Substitutions in a nanobody modelled against a DUF222 protein

The target was a DUF222 domain-containing protein from Actinomycetospora, and the sequence used may represent a single domain of it. Its site was largely helical, comprising a hydrophobic surface (Leu89, Val92, Ala95, Leu101, Val108, Phe109, Trp112 and Leu116) and the polar residues Gln91, Asp100, Lys105, Thr113 and His120. All structures and binding effects described here are model predictions, not experimental measurements.

Target sequence: MGGLEAVDPAGLVGVEVIDYVRECHRARNRDTARFLTGLHEAGRTEAGRRQRRSVLDEFSGDEAAAALGWSRAMAARWLDLADDLLGRLPQVHAAMRGGDLDESKARVFSDWTRDLADDHAHQVC

Starting nanobody sequence: QVQLAESGGGLVQAGGSLRLSCAASGRDFEILVMGWFRQAPGKERDFVAGIFWEVGTTYYADSVKGRFTITRDNYKNTLYLQMDSLKPEDTAVYYCKGTVLDDVTGIVYDVWGQGTLVTVSS

Residues were numbered sequentially along each chain rather than by an antibody scheme. The nanobody initially engaged the site through all three complementarity-determining regions (CDRs) and framework residues Phe37 and Phe47. Every substitution was made in the nanobody, and each mutant was compared with its parent, the best design up to that point.

With Thr99Met in place in CDR3, predicted binding was weaker than for the parent. Thr99 had rested against target Val108 and Trp112 and formed a hydrogen bond to the tryptophan. The mutant could not be placed reliably on the target. The long, unbranched methionine may have fitted this spot poorly, and it was not retained.

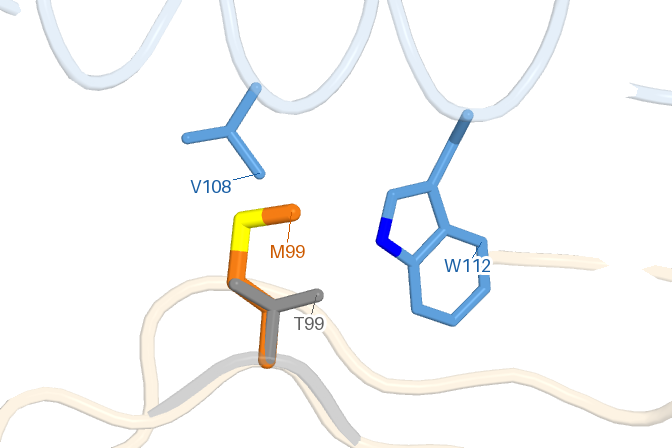
Thr99Met overlaid on the parent's pose near target Val108 and Trp112, with the old side chain in gray, the new one in orange and target residues in blue. In every panel, a dashed line is a polar contact in that particular model; a bond that most other predictions lack is treated as absent in the text.

Introduced together into CDR3, Lys97Phe and Thr99Ser produced a predicted loss in binding. Both original residues had touched target Trp112, and the mutant's orientation was uncertain. Serine keeps a hydroxyl but lacks threonine's methyl group, while phenylalanine replaces a flexible, charged chain with a rigid ring. Either could have disturbed the fit, and both were dropped.

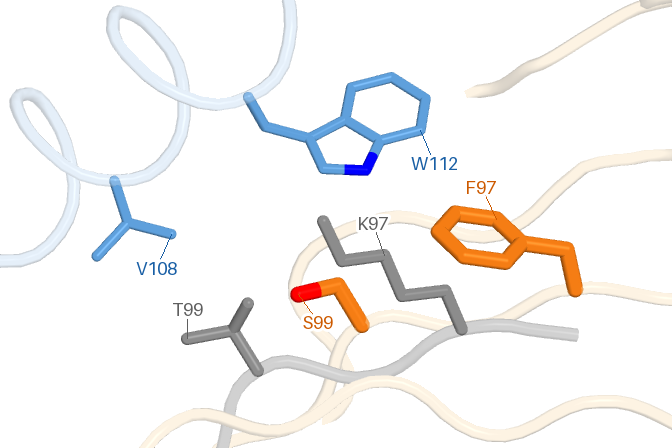
Lys97Phe and Thr99Ser beside target Val108 and Trp112.

Where Val33His in CDR1 and Tyr59Thr in CDR2 were combined, computed affinity slipped. Val33 had packed against target Val108, Phe109 and Trp112, and Tyr59 against target Leu89, Phe109 and Thr113. No dependable binding mode emerged. The pair put a polar ring on a hydrophobic patch and shortened a side chain bordering it, but these effects could not be separated. The parent was kept.

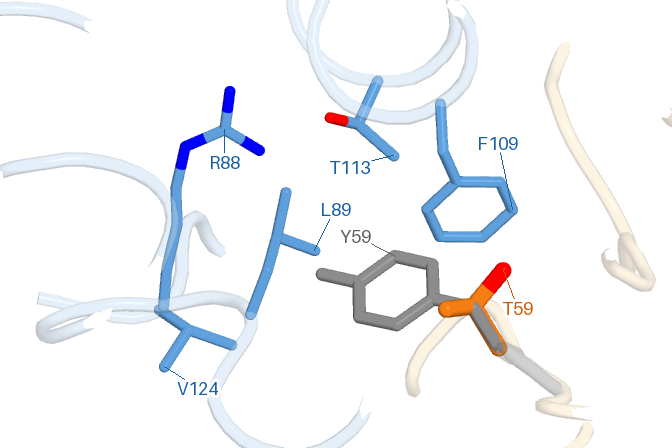
Tyr59Thr overlaid on the parent's pose near target Leu89, Phe109 and Thr113.

With Gly50Met in CDR2, modelled binding was about the same as for the parent. Glycine had made no consistent contact, whereas methionine reached target Phe109 and Trp112. However, the nanobody shifted, separating its Glu30 and Leu32 from target Lys105 and its Val33 from target Phe109. These losses, which included the Glu30 salt bridge, may have offset the new packing. The starting design remained the parent.

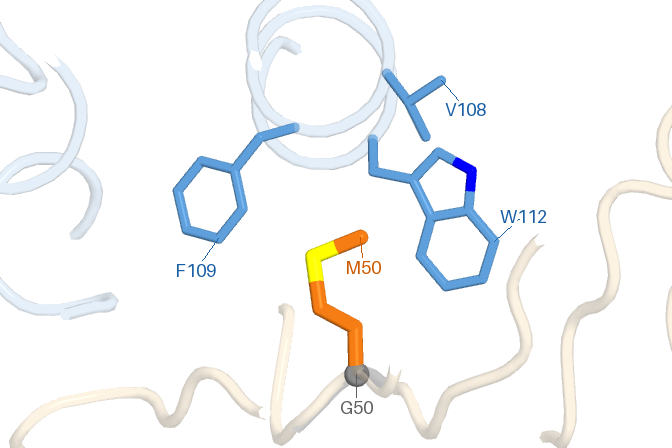
Gly50Met near target Val108, Phe109 and Trp112, with the parent overlaid on the mutant's pose.

The CDR1 pair Val33Asp and Met34Arg produced a loss in expected binding. Met34 had only grazed target Trp112, while Val33 lay on the hydrophobic patch around it. The mutant adopted no well-defined position. Burying aspartate there would probably be costly, although the arginine might also have contributed. Neither was retained.

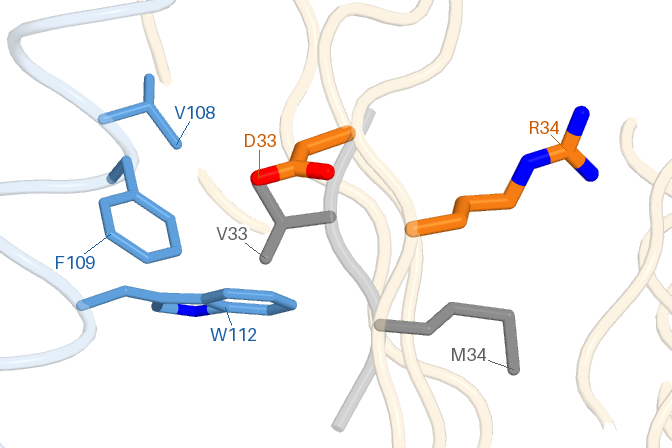
Val33Asp and Met34Arg beside target Val108, Phe109 and Trp112.

Where Gly50Met was combined with Thr57Ile in CDR2, predicted affinity climbed. Met50 filled previously unused space against target Phe109, Trp112 and Thr113. Thr57 had contacted target Gln91, and isoleucine extended this packing to target Val92 and Phe109, trading a hydroxyl for hydrocarbon while keeping a branch near the backbone. Because Gly50Met alone had been neutral, the gain appeared to require Ile57, either by itself or in cooperation with Met50. This mutant became the parent.

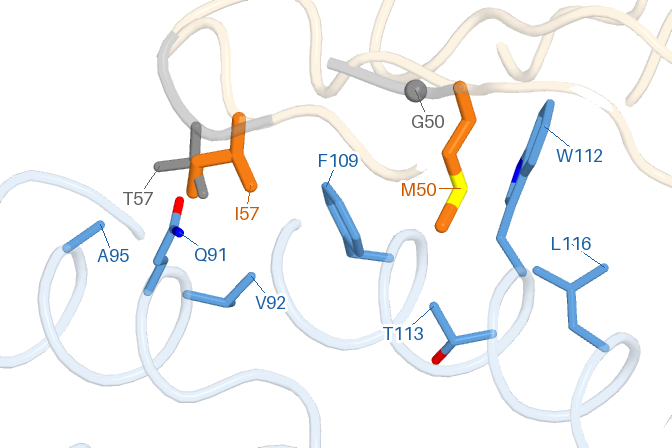
Gly50Met and Thr57Ile near target Gln91, Val92, Phe109, Trp112 and Thr113.

With Met50Leu and Lys97Arg in place, computed binding was similar to that of the parent. Leu50 kept the contact with target Trp112 but exchanged Phe109 and Thr113 for Leu116. Arg97 stayed on target Trp112 and added a salt bridge to target Asp115. The nanobody also moved, drawing its Ile57 off target Phe109 and its Phe52 from target Leu101 and Lys105 toward Val92. Gains and losses seemed to cancel, and the parent was unchanged.

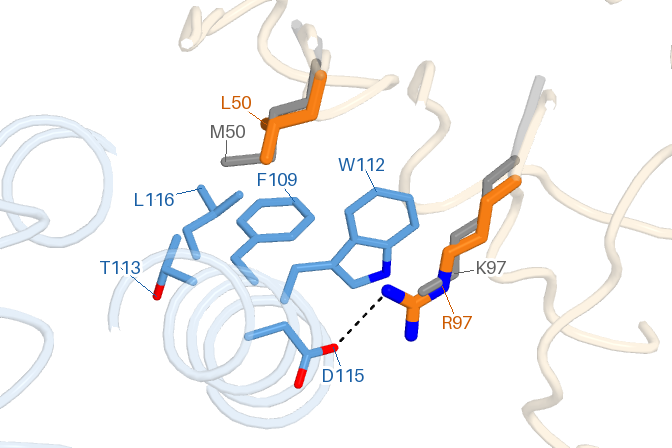
Met50Leu and Lys97Arg near target Phe109, Trp112, Asp115 and Leu116.

Introduced into the parent, Val33Phe and the CDR2 substitution Phe52Val produced a predicted loss in binding. Phe33 reached beyond target Trp112 to Lys105 and Val108, whereas the smaller Val52 gave up target Leu101 and Lys105 and kept only Phe109. The binding mode changed, and nanobody Leu32 lost target Val108 while Phe47 slid from target Leu116 to Thr113. The ring at position 33 may have displaced its neighbours, though this mutant did not isolate its effect. Both substitutions were discarded.

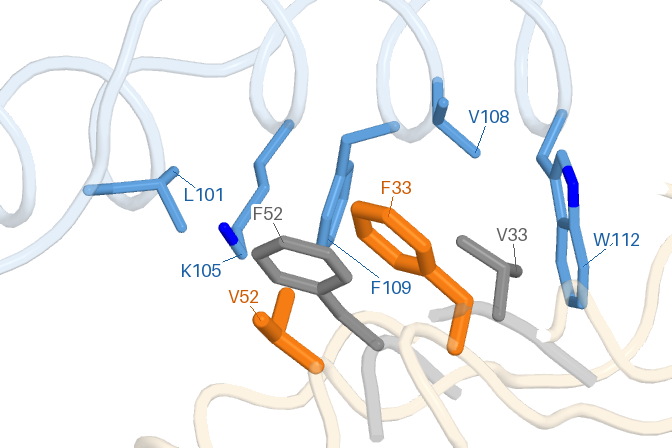
Val33Phe and Phe52Val near target Leu101, Lys105, Val108, Phe109 and Trp112.

Where Val33Trp and the CDR3 substitution Gly98Asp were made, modelled affinity fell sharply. Val33 had packed against target Trp112, which Gly98 had only brushed. The mutant's placement was too uncertain to assign contacts. A bulky indole and a new charge beside the same target ring could each have obstructed binding, and neither was kept.

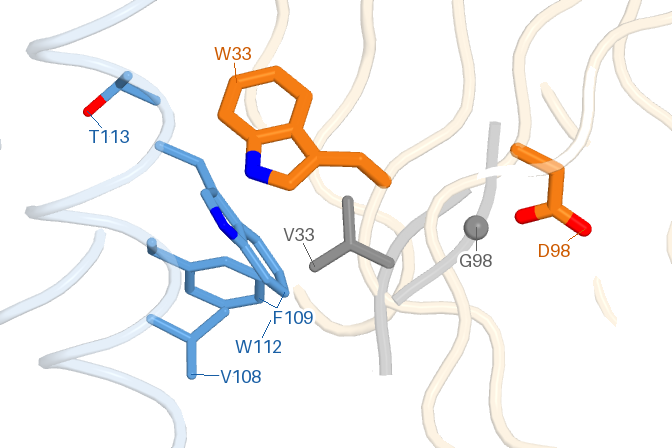
Val33Trp and Gly98Asp near target Val108, Phe109, Trp112 and Thr113.

With Tyr59Leu in place, predicted binding was stronger than for the parent. In this parent, Tyr59 had leaned on target Leu89, whereas leucine made only a marginal contact with target Thr113. Elsewhere, nanobody Phe52 gained packing against target Val92 and Ala106. The contacts of Leu59 itself did not explain the improvement, although removing the large ring may have let CDR2 settle more closely. This mutant became the parent.

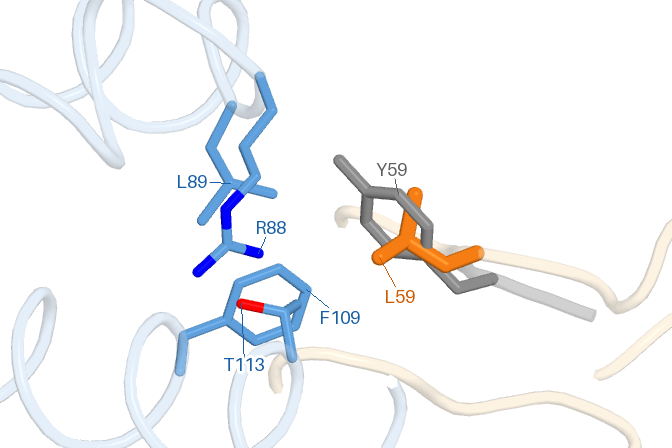
Tyr59Leu near target Leu89, Phe109 and Thr113.

Together, Val55Tyr in CDR2 and Lys97Trp produced a large loss in computed binding. Val55 had lightly touched target Asp100 and Leu101, and Lys97 had lain against target Trp112. No reliable arrangement of the complex was obtained. Crowding by either aromatic side chain was plausible, and both mutants carrying a ring at position 97 had now fared poorly. The pair was dropped.

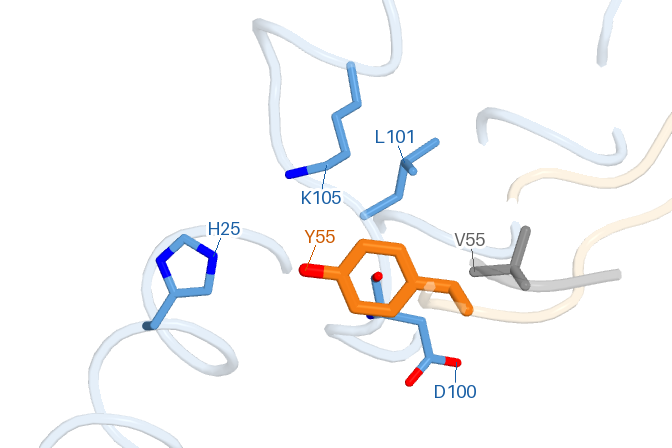
Val55Tyr near target Asp100, Leu101 and Lys105.

Where Leu32Lys in CDR1 accompanied Leu59Val, expected affinity dropped steeply. Leu32 had packed against target Lys105 and Val108, but lysine held no stable contact, possibly because the like charge of target Lys105 repelled it. Val59 reached target Phe109 as the nanobody changed position. Meanwhile, the salt bridge from nanobody Glu30 to target Lys105 broke, Val33 left target Phe109, and Phe52 left target Val92. The loss could not be assigned to one substitution, and neither was retained.

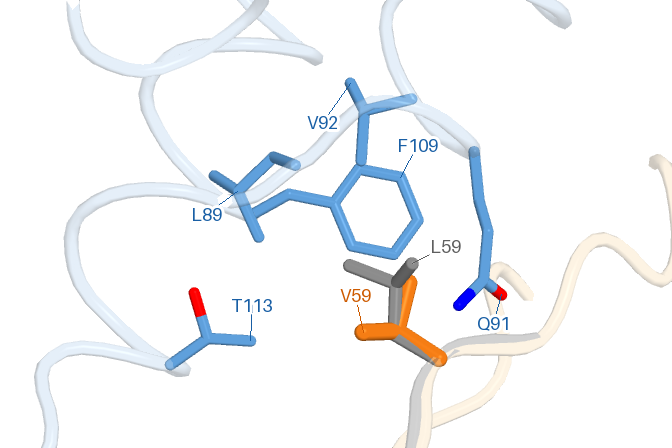
Leu59Val near target Val92, Phe109 and Thr113, with the parent overlaid on the mutant's pose.

With Ile57Leu in place, predicted binding was much weaker than for the parent. Leucine still touched target Val92 and Phe109 but no longer reached Gln91. Nanobody Leu32, Val33 and Phe52 also lost their contacts with target Val108, Phe109 and Val92, respectively. Since leucine and isoleucine are isomers, shape probably mattered more than hydrophobicity here, with branching near the backbone helping to seat the loop. Ile57 was kept.

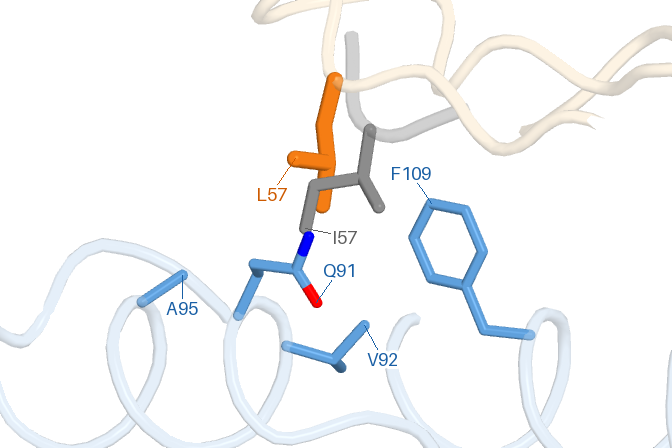
Ile57Leu near target Gln91, Val92 and Phe109.

Introduced alone, Leu32Asn produced a loss in modelled binding. Asparagine barely reached target Lys105 and Val108, against which leucine had packed, and nanobody Phe52 lost target Ala106. An amide of similar size was apparently a poor replacement for hydrocarbon against valine and the aliphatic stem of lysine. The parent was retained.

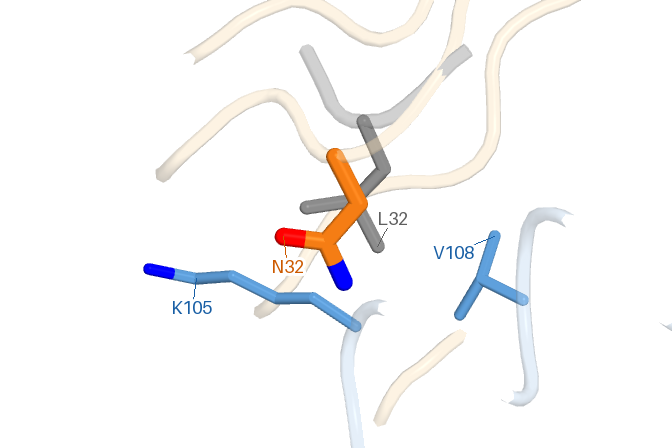
Leu32Asn beside target Lys105 and Val108.

Where Phe52Leu and Thr99Leu were combined, predicted affinity was preserved. Leu52 kept target Leu101 and Phe109 but gave up Val92, Lys105 and Ala106. Leu99 stayed on target Trp112 without the hydrogen bond or the contact with target Val108. Nanobody Leu32 and Phe37 also lost some packing, while Met50, Glu54 and Val55 gained contacts with target Leu116, Lys105 and Ala95, respectively, which may have compensated. The hydrogen bond thus seemed dispensable in this setting, but the parent was not replaced.

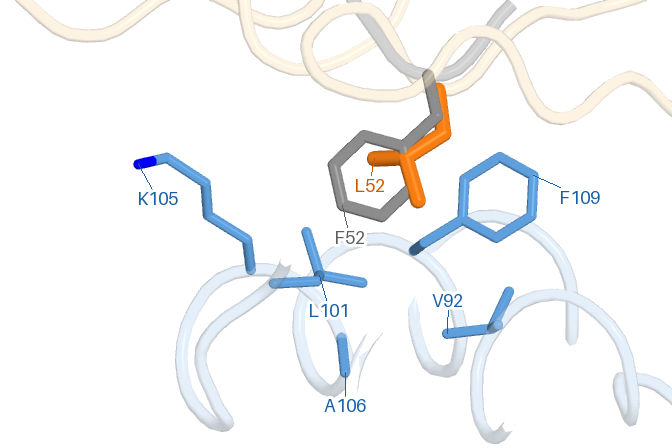
Phe52Leu near target Val92, Leu101, Lys105, Ala106 and Phe109.

With Phe52Val alone, computed binding was about the same as for the parent. Valine retained only target Leu101 and Phe109 from the ring's wider footprint, but nanobody Val55 now packed against target Asp100 and Leu101. Position 52 therefore did not appear to need an aromatic residue. This pointed to Val33Phe as the likelier cause of the earlier loss with that pair, although the parent had since changed. The substitution was not carried forward.

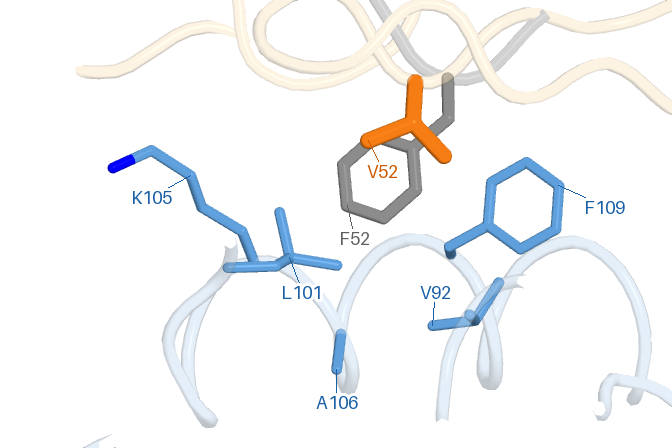
Phe52Val near target Val92, Leu101, Lys105, Ala106 and Phe109.

Introduced into the parent, Leu32Val and Phe52Leu produced a large predicted gain in binding. Val32 maintained the packing against target Lys105 and Val108. Leu52 held target Val92, Leu101 and Phe109 while releasing Lys105 and Ala106. In addition, nanobody Glu54 came to rest against target Lys105, and Val55 against target Asp100. The smaller hydrophobic side chains may have allowed the tip of CDR2 to approach more closely. Neither substitution had been tested alone, so the gain was attributed to the pair, and both were kept.

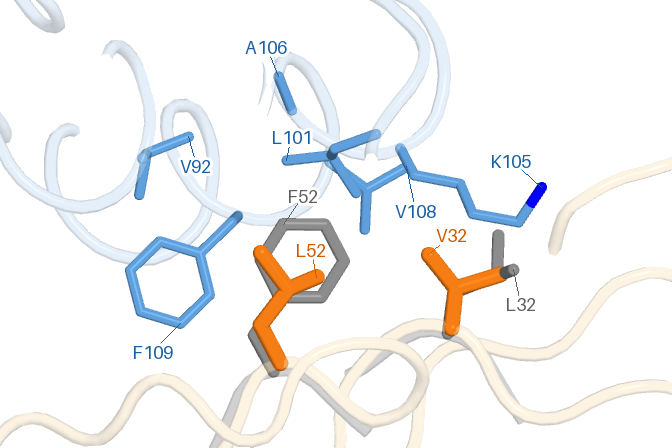
Leu32Val and Phe52Leu near target Val92, Leu101, Lys105, Val108 and Phe109.

This mutant was the best design overall and was predicted to bind far more strongly than the starting nanobody, with a confidently modelled interface. It carried Leu32Val, Gly50Met, Phe52Leu, Thr57Ile and Tyr59Leu.

Final nanobody sequence: QVQLAESGGGLVQAGGSLRLSCAASGRDFEIVVMGWFRQAPGKERDFVAMILWEVGITLYADSVKGRFTITRDNYKNTLYLQMDSLKPEDTAVYYCKGTVLDDVTGIVYDVWGQGTLVTVSS

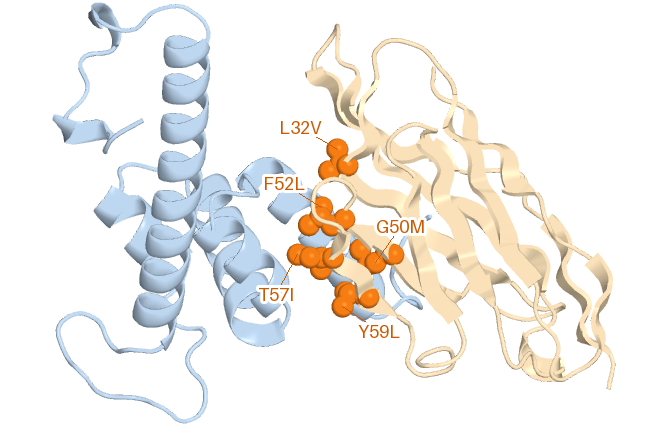
The final complex, with the target in pale blue, the nanobody in pale orange and side chains that differ from the start as orange spheres.

Overall, the predictions favored closely fitted, mostly aliphatic side chains around target Phe109 and Trp112. Nanobody Val33 and Met50 contacted both rings, while Leu52, Ile57 and Leu59 converged on Phe109, with Leu52 and Ile57 also covering target Val92. Position 57 favored isoleucine specifically, position 59 favored leucine over tyrosine, and position 52 tolerated several hydrophobic sizes. Nanobody Phe37, Lys97 and Thr99 completed the packing on target Trp112, and Phe37 and Phe47 covered target Leu116. Target Lys105 was best served by a small hydrophobic residue at nanobody position 32 and a nearby acid, Glu54, which formed a salt bridge with it in the final design.

The predictions argued against leucine at nanobody position 57, a polar residue at 32 and methionine at 99. They also disfavored mutants with charged or aromatic residues at 33, rings at 55 or 97, or charges at 34 or 98, although these were tested only in pairs. Added contacts did not by themselves improve predicted binding, and the favored designs were those that gained packing while keeping both CDR1 and CDR2 seated on the target.